Side-chain substitutions in a minibinder against proteasome assembly chaperone 2

The target was proteasome assembly chaperone 2 from Pentapetalae, possibly a single domain of it: MEFILEDGKQLHEECSTLILPALCIGNVGQLAVDLLISSTGAERIGYLDDPCVLPCVGNDAYGPIPRGELALPLEAYDTSSNAWTLVQQRSLIVKGMTLEFAKHMADFAAASGKKQCCCAL

The starting design was a minibinder of 65 residues: QTKPERLILRHLMRSFNELIAAGAKDVRIVISRSDFDLSDDKTRRQFNIVVDFARSNGIKLIIEN

All structures and binding effects described here are computed predictions, and experiments might show otherwise.

The first step combined D35->K and D40->R in a binder loop. D35 had rested against target N59, while D40 had lain near the like-charged target E69. The variant was predicted to bind better and became the best design so far. K35 stayed against N59, and R40 formed a salt bridge with E69 and a hydrogen bond to the backbone of target R67. Binder T2 and T43 also gained contact with target D7 and E69, respectively. Turning repulsion into attraction probably helped, although neither substitution was tested alone.

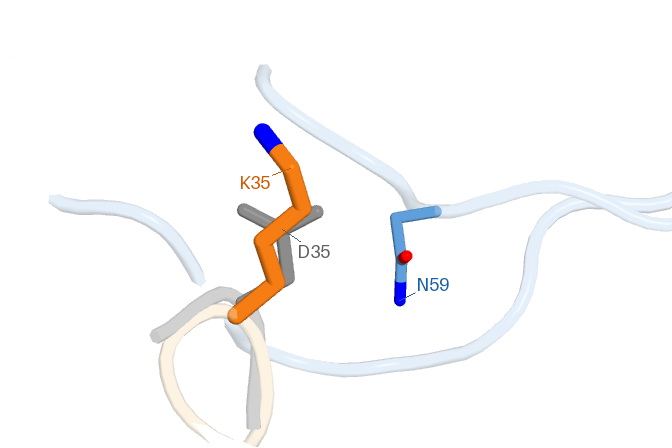
D35->K beside target N59, with the old side chain in gray, the new one in orange and target residues in blue. Throughout, dashed lines are the polar contacts of just the one model drawn; only those that persist from model to model count as bonds in the text.

The next step was I8->V in the binder's first helix, where isoleucine had packed against target L70 and L72. With valine in place, predicted affinity fell sharply, and I8 was retained. The variant had no reliable bound pose. Valine is only one carbon smaller, which suggests that this hydrophobic patch needed the full reach of isoleucine.

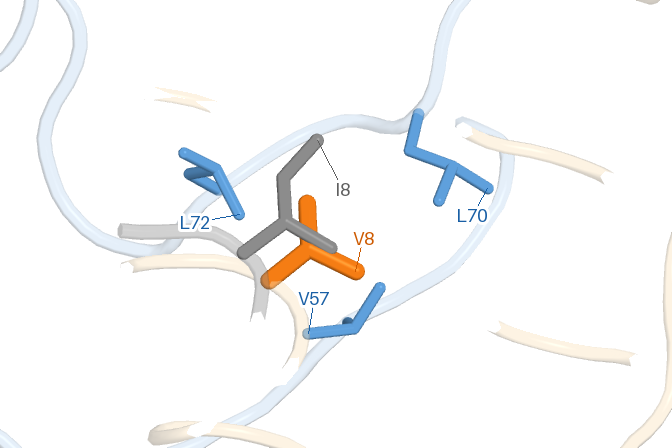
I8->V with target V57, L70 and L72.

Q46->V altered the binder's second helix. The glutamine had lain against target E69 and L70 and hydrogen-bonded to the L70 backbone. The variant was predicted to underperform the best design so far and was set aside. Its placement on the target was uncertain, but a short, nonpolar side chain could not have supplied that hydrogen bond, a plausible cause of the loss.

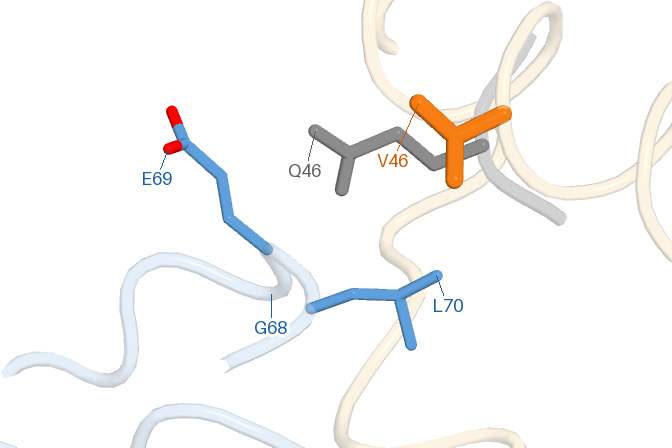
Q46->V laid onto the earlier design's pose, with target G68, E69 and L70.

H11->L replaced a first-helix histidine that had touched target P55, L72 and P73. With this substitution, the best design so far was surpassed in predicted binding, and L11 was carried forward. Leucine kept those partners and also reached target V57, which binder L12 ceased to touch. Binder S15 traded its packing against P55 for a hydrogen bond to that residue's backbone. A site lined with proline, valine and leucine probably suited an aliphatic side chain better than a polar ring.

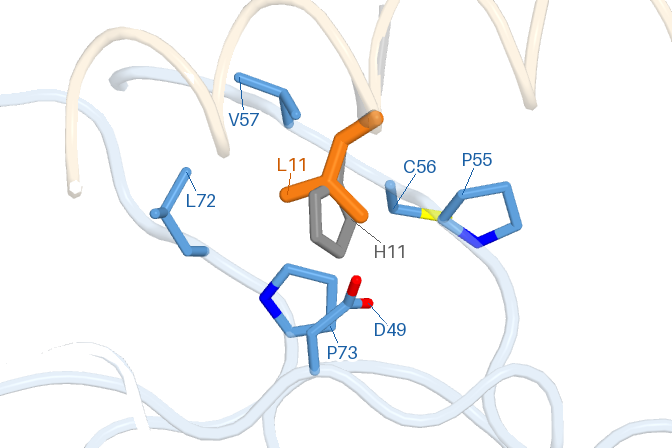
H11->L with target D49, P55, C56, V57, L72 and P73.

K3->R came near the start of the first helix, where lysine had only grazed target I4 and L5. The variant showed neither gain nor loss in predicted binding, so K3 stayed. Arginine leaned on I4 and hydrogen-bonded to the backbone of target F3. Such contacts at an exposed edge may barely repay the cost of ordering a flexible side chain.

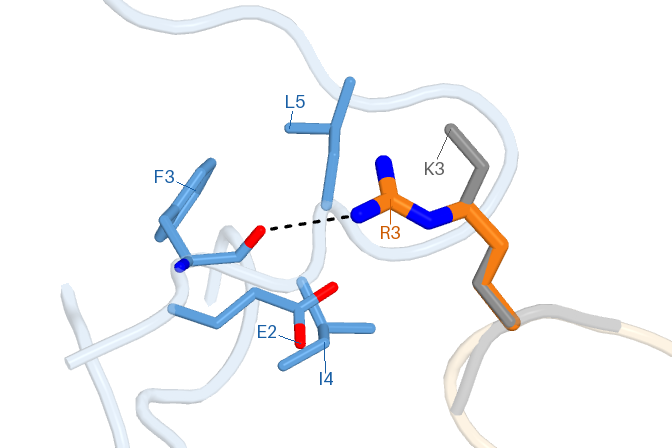
K3->R with target E2, F3, I4 and L5.

The following step paired K35->L with R40->V. In the binder loop, K35 had touched target N59 and R40 had formed a salt bridge with target E69. When both went in, predicted affinity fell, and the pair was discarded. L35 still met N59, but V40 found no lasting partner, and binder T43 lost contact with E69. The missing salt bridge was a likely cost, though the leucine may have contributed.

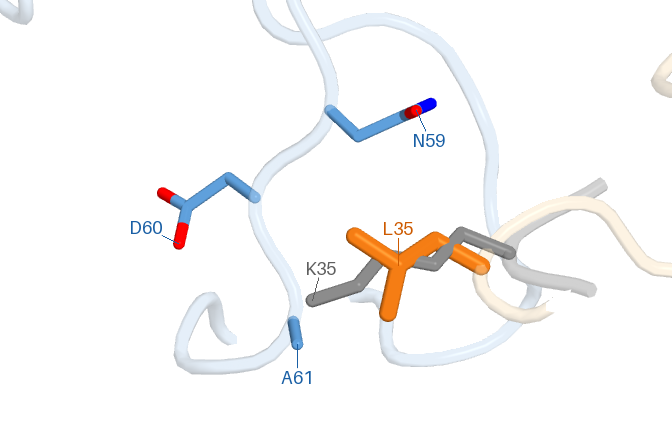
K35->L with target N59, D60 and A61.

K35->I then changed the same loop lysine alone, again opposite target N59. Against the best design so far, it was predicted to perform far worse, and lysine remained. Isoleucine still touched N59, while binder T43 lost contact with target G68. These small differences did not explain so large a drop. A hydrophobic side chain branched close to the backbone may have suited neither the loop's shape nor its polar surroundings.

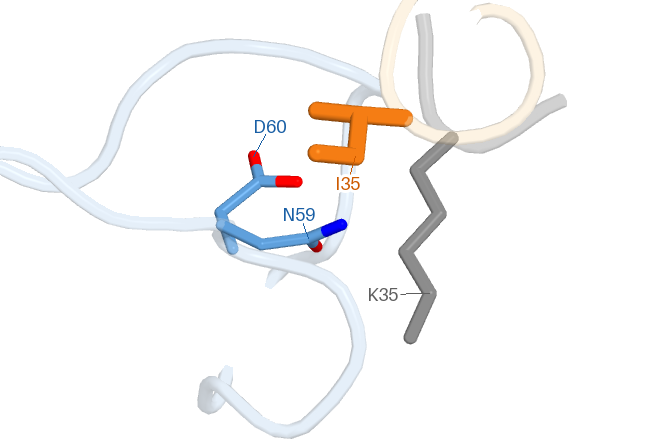
K35->I with target N59 and D60.

R14->Y replaced a first-helix arginine that had paired with target D49 and lain against target P55. This change left the best design so far the much stronger predicted binder, and it was rejected. No dependable pose emerged. Tyrosine can stack on proline but offers an aspartate no positive charge, so the salt bridge was probably important.

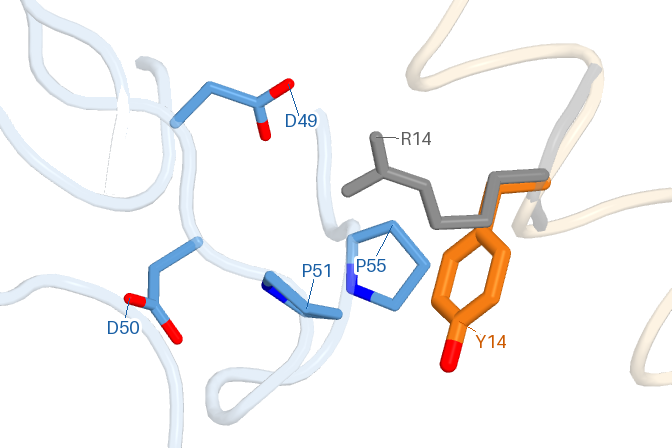
R14->Y laid onto the earlier design's pose, with target D49, D50, P51 and P55.

Q46->W returned to the second-helix glutamine that had touched target L70 and hydrogen-bonded to its backbone. The variant was predicted to bind worse and was dropped. Tryptophan packed against target Y47 and L70 but lacked the hydrogen bond. Contacts also shifted at the binder's N-terminus: T2 moved from target D7 to E2 and I4, and K3 paired with D7, while P4 lost target E6 and L7 lost target I4. Since both a smaller and a larger replacement fared worse, glutamine's fit and backbone bond seemed to matter more than hydrophobic surface.

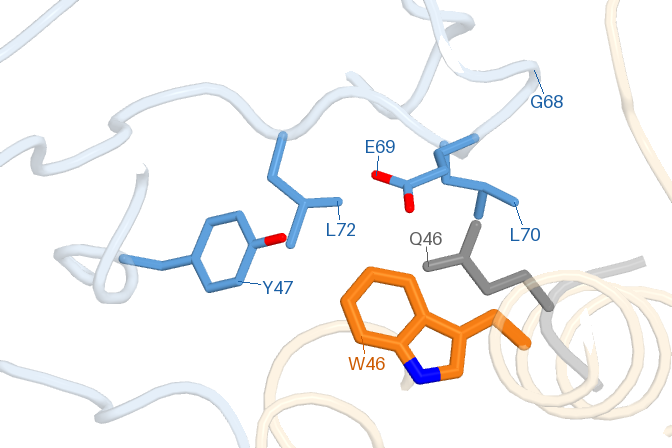
Q46->W with target Y47, G68, E69, L70 and L72.

T43->S removed a methyl group from a second-helix residue that had sat against target G68 and E69. Once serine was introduced, predicted affinity rose, and the substitution was kept. S43 stayed against G68 and hydrogen-bonded to its backbone. Binder D37 gained contact with target R67 and binder Q46 with E69, although binder K42 lost its salt bridge to E69. The smaller side chain may have let its hydroxyl approach the glycine backbone more closely.

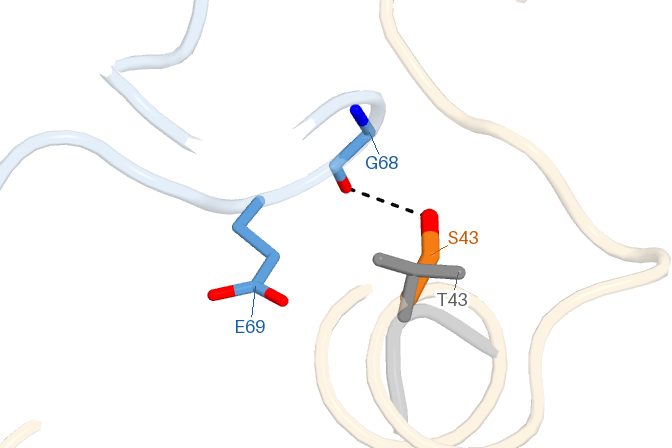
T43->S with target G68 and E69.

K35->N put an amide in place of the loop lysine that had rested on target N59. The variant roughly matched the best design so far in predicted binding and was not adopted. Asparagine kept the contact and added a hydrogen bond to the N59 backbone, while binder L12 regained target V57. Positive charge therefore appeared unnecessary here, as another polar residue served about as well.

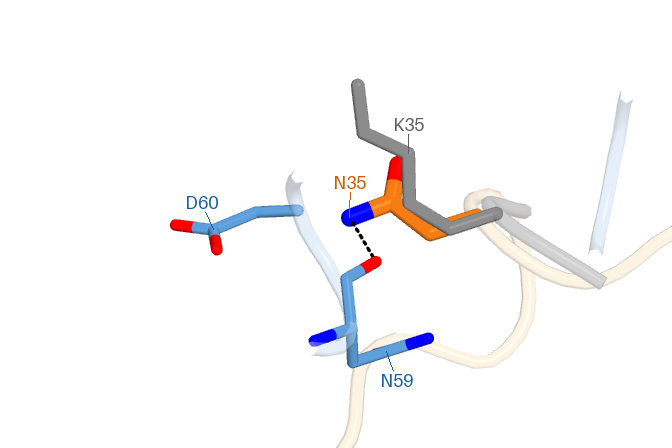
K35->N with target N59 and D60.

R10->P replaced a first-helix arginine that had formed salt bridges with target E2 and D49. With proline there, the best design so far remained far ahead in predicted binding, and R10 was preserved. The variant could not be placed on the target with confidence. Proline removes both the charge and a backbone amide hydrogen needed within a helix, and either loss could have been responsible.

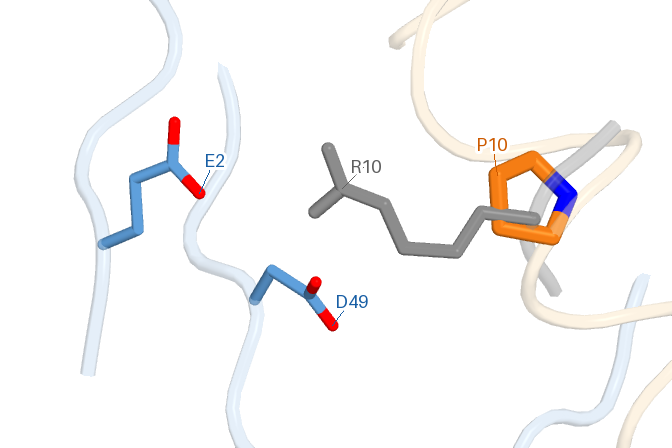
R10->P laid onto the earlier design's pose, with target E2 and D49.

K35->D and K42->R were made together. K35 had touched target N59, while K42, in the second helix, had paired with target E6 and lain against E69, close to the like-charged target R44. The variant was predicted to bind about equally well, so both lysines stayed. D35 touched N59 and hydrogen-bonded to it through its own backbone. R42 kept the E6 bridge and added a salt bridge to E69 and a hydrogen bond to target Y47, but remained near R44. The substitutions may each have been neutral or may have offset one another.

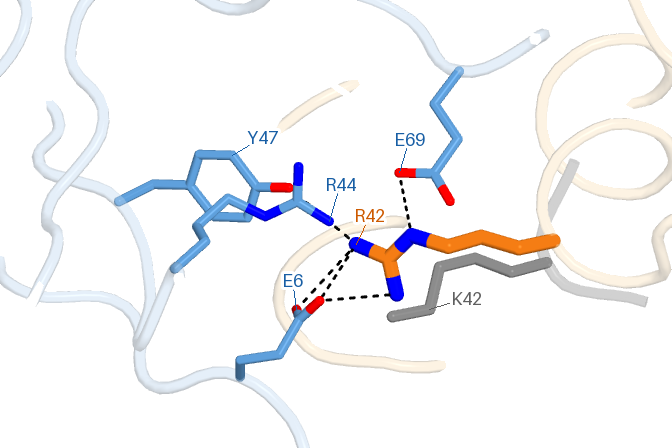
K42->R with target E6, R44, Y47 and E69.

P4->L and S15->E both altered the first helix. P4 had nestled against target I4, E6 and Y47, whereas S15 had made only light contact with target P55. When the pair was introduced, predicted affinity declined, and neither was kept. L4 retained only Y47, E15 packed against P55, and binder K42 recovered its salt bridge with target E69. Losing proline's compact fit may have hurt, as may placing a charge against P55, but the effects could not be separated.

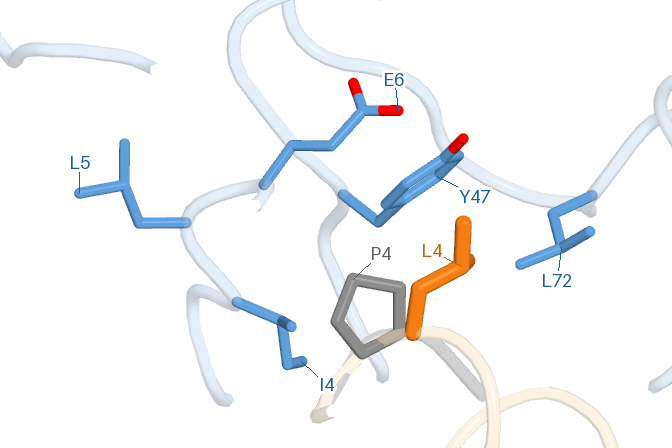
P4->L with target I4, L5, E6, Y47 and L72.

R28->E reversed the charge of a binder loop residue that had made no persistent contact with the target. The variant was predicted to outperform the best design so far and took its place. E28 made no persistent contact either, so the contacts did not explain the gain. An effect on the binder's own fold or overall charge was possible.

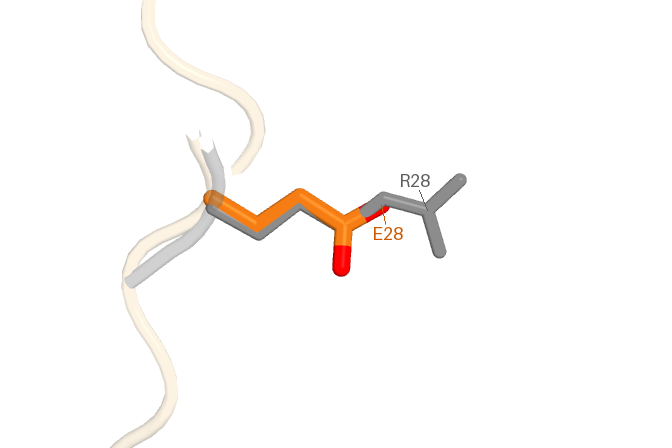
R28->E, with no target residue close enough to be drawn.

L11->Q was combined with E18->F in the first helix. L11 had packed among target P55, V57, L72 and P73, while E18 had lacked a stable partner. With these substitutions, the best design so far remained the better predicted binder, and both were discarded. Q11 hydrogen-bonded to the backbone of target C56 and kept its other neighbors but lost V57, which binder L12 picked up. F18 reached target L54, and binder D37 lost a salt bridge with target R67. A polar group in the hydrophobic site was a plausible cost, consistent with the earlier gain from H11->L, though F18 may have shared responsibility.

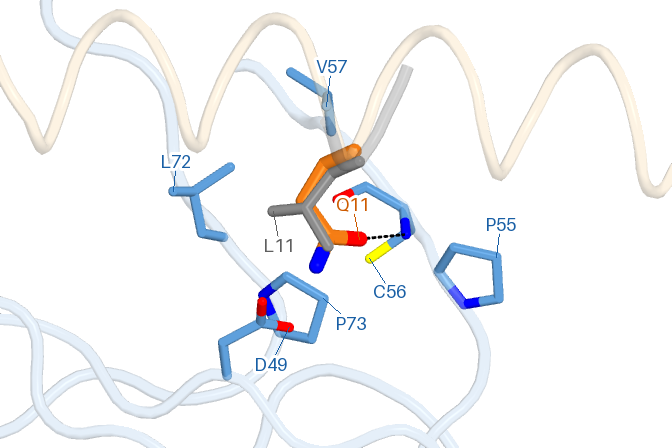
L11->Q with target D49, P55, C56, V57, L72 and P73.

The best design overall carried H11->L, R28->E, D35->K, D40->R and T43->S. It had a confidently modelled interface and was predicted to bind far better than the starting design.

Its sequence was: QTKPERLILRLLMRSFNELIAAGAKDVEIVISRSKFDLSRDKSRRQFNIVVDFARSNGIKLIIEN

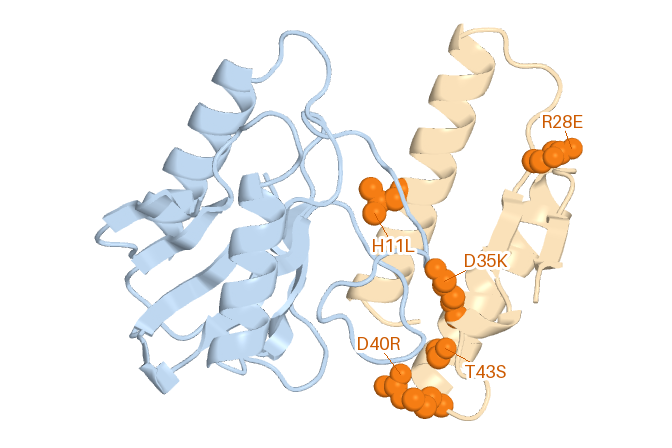
The whole final complex, with the target in pale blue, the binder in pale orange and side chains that differ from the start as orange spheres.

The predictions favored a well-fitted hydrophobic face on the binder's first helix, with I8 against target L70 and L72, and L11 among target P55, V57, L72 and P73. Binder P4 and L7 extended this face over target I4 and Y47, although their individual contributions were not isolated. Positive side chains were favored opposite the target's acids: R10 at E2 and D49, R14 at D49, R40 at E69, and lysine or arginine at position 42 near E6. Along the target loop from R67 to L70, the preference was for polar residues able to bond to the backbone, notably binder S43 and Q46. Position 35 tolerated several polar residues, and glutamate was favored at 28 for reasons the contacts left open.

The predictions argued against shortening I8, putting proline at 10, replacing R14 with tyrosine, or placing hydrophobic residues at 35 or 46. Less directly, they disfavored a polar residue at 11 and an acidic or nonpolar one at 40. Added contacts did not by themselves ensure a predicted gain, and the interface did best where each side chain matched the size and polarity of the surface it faced.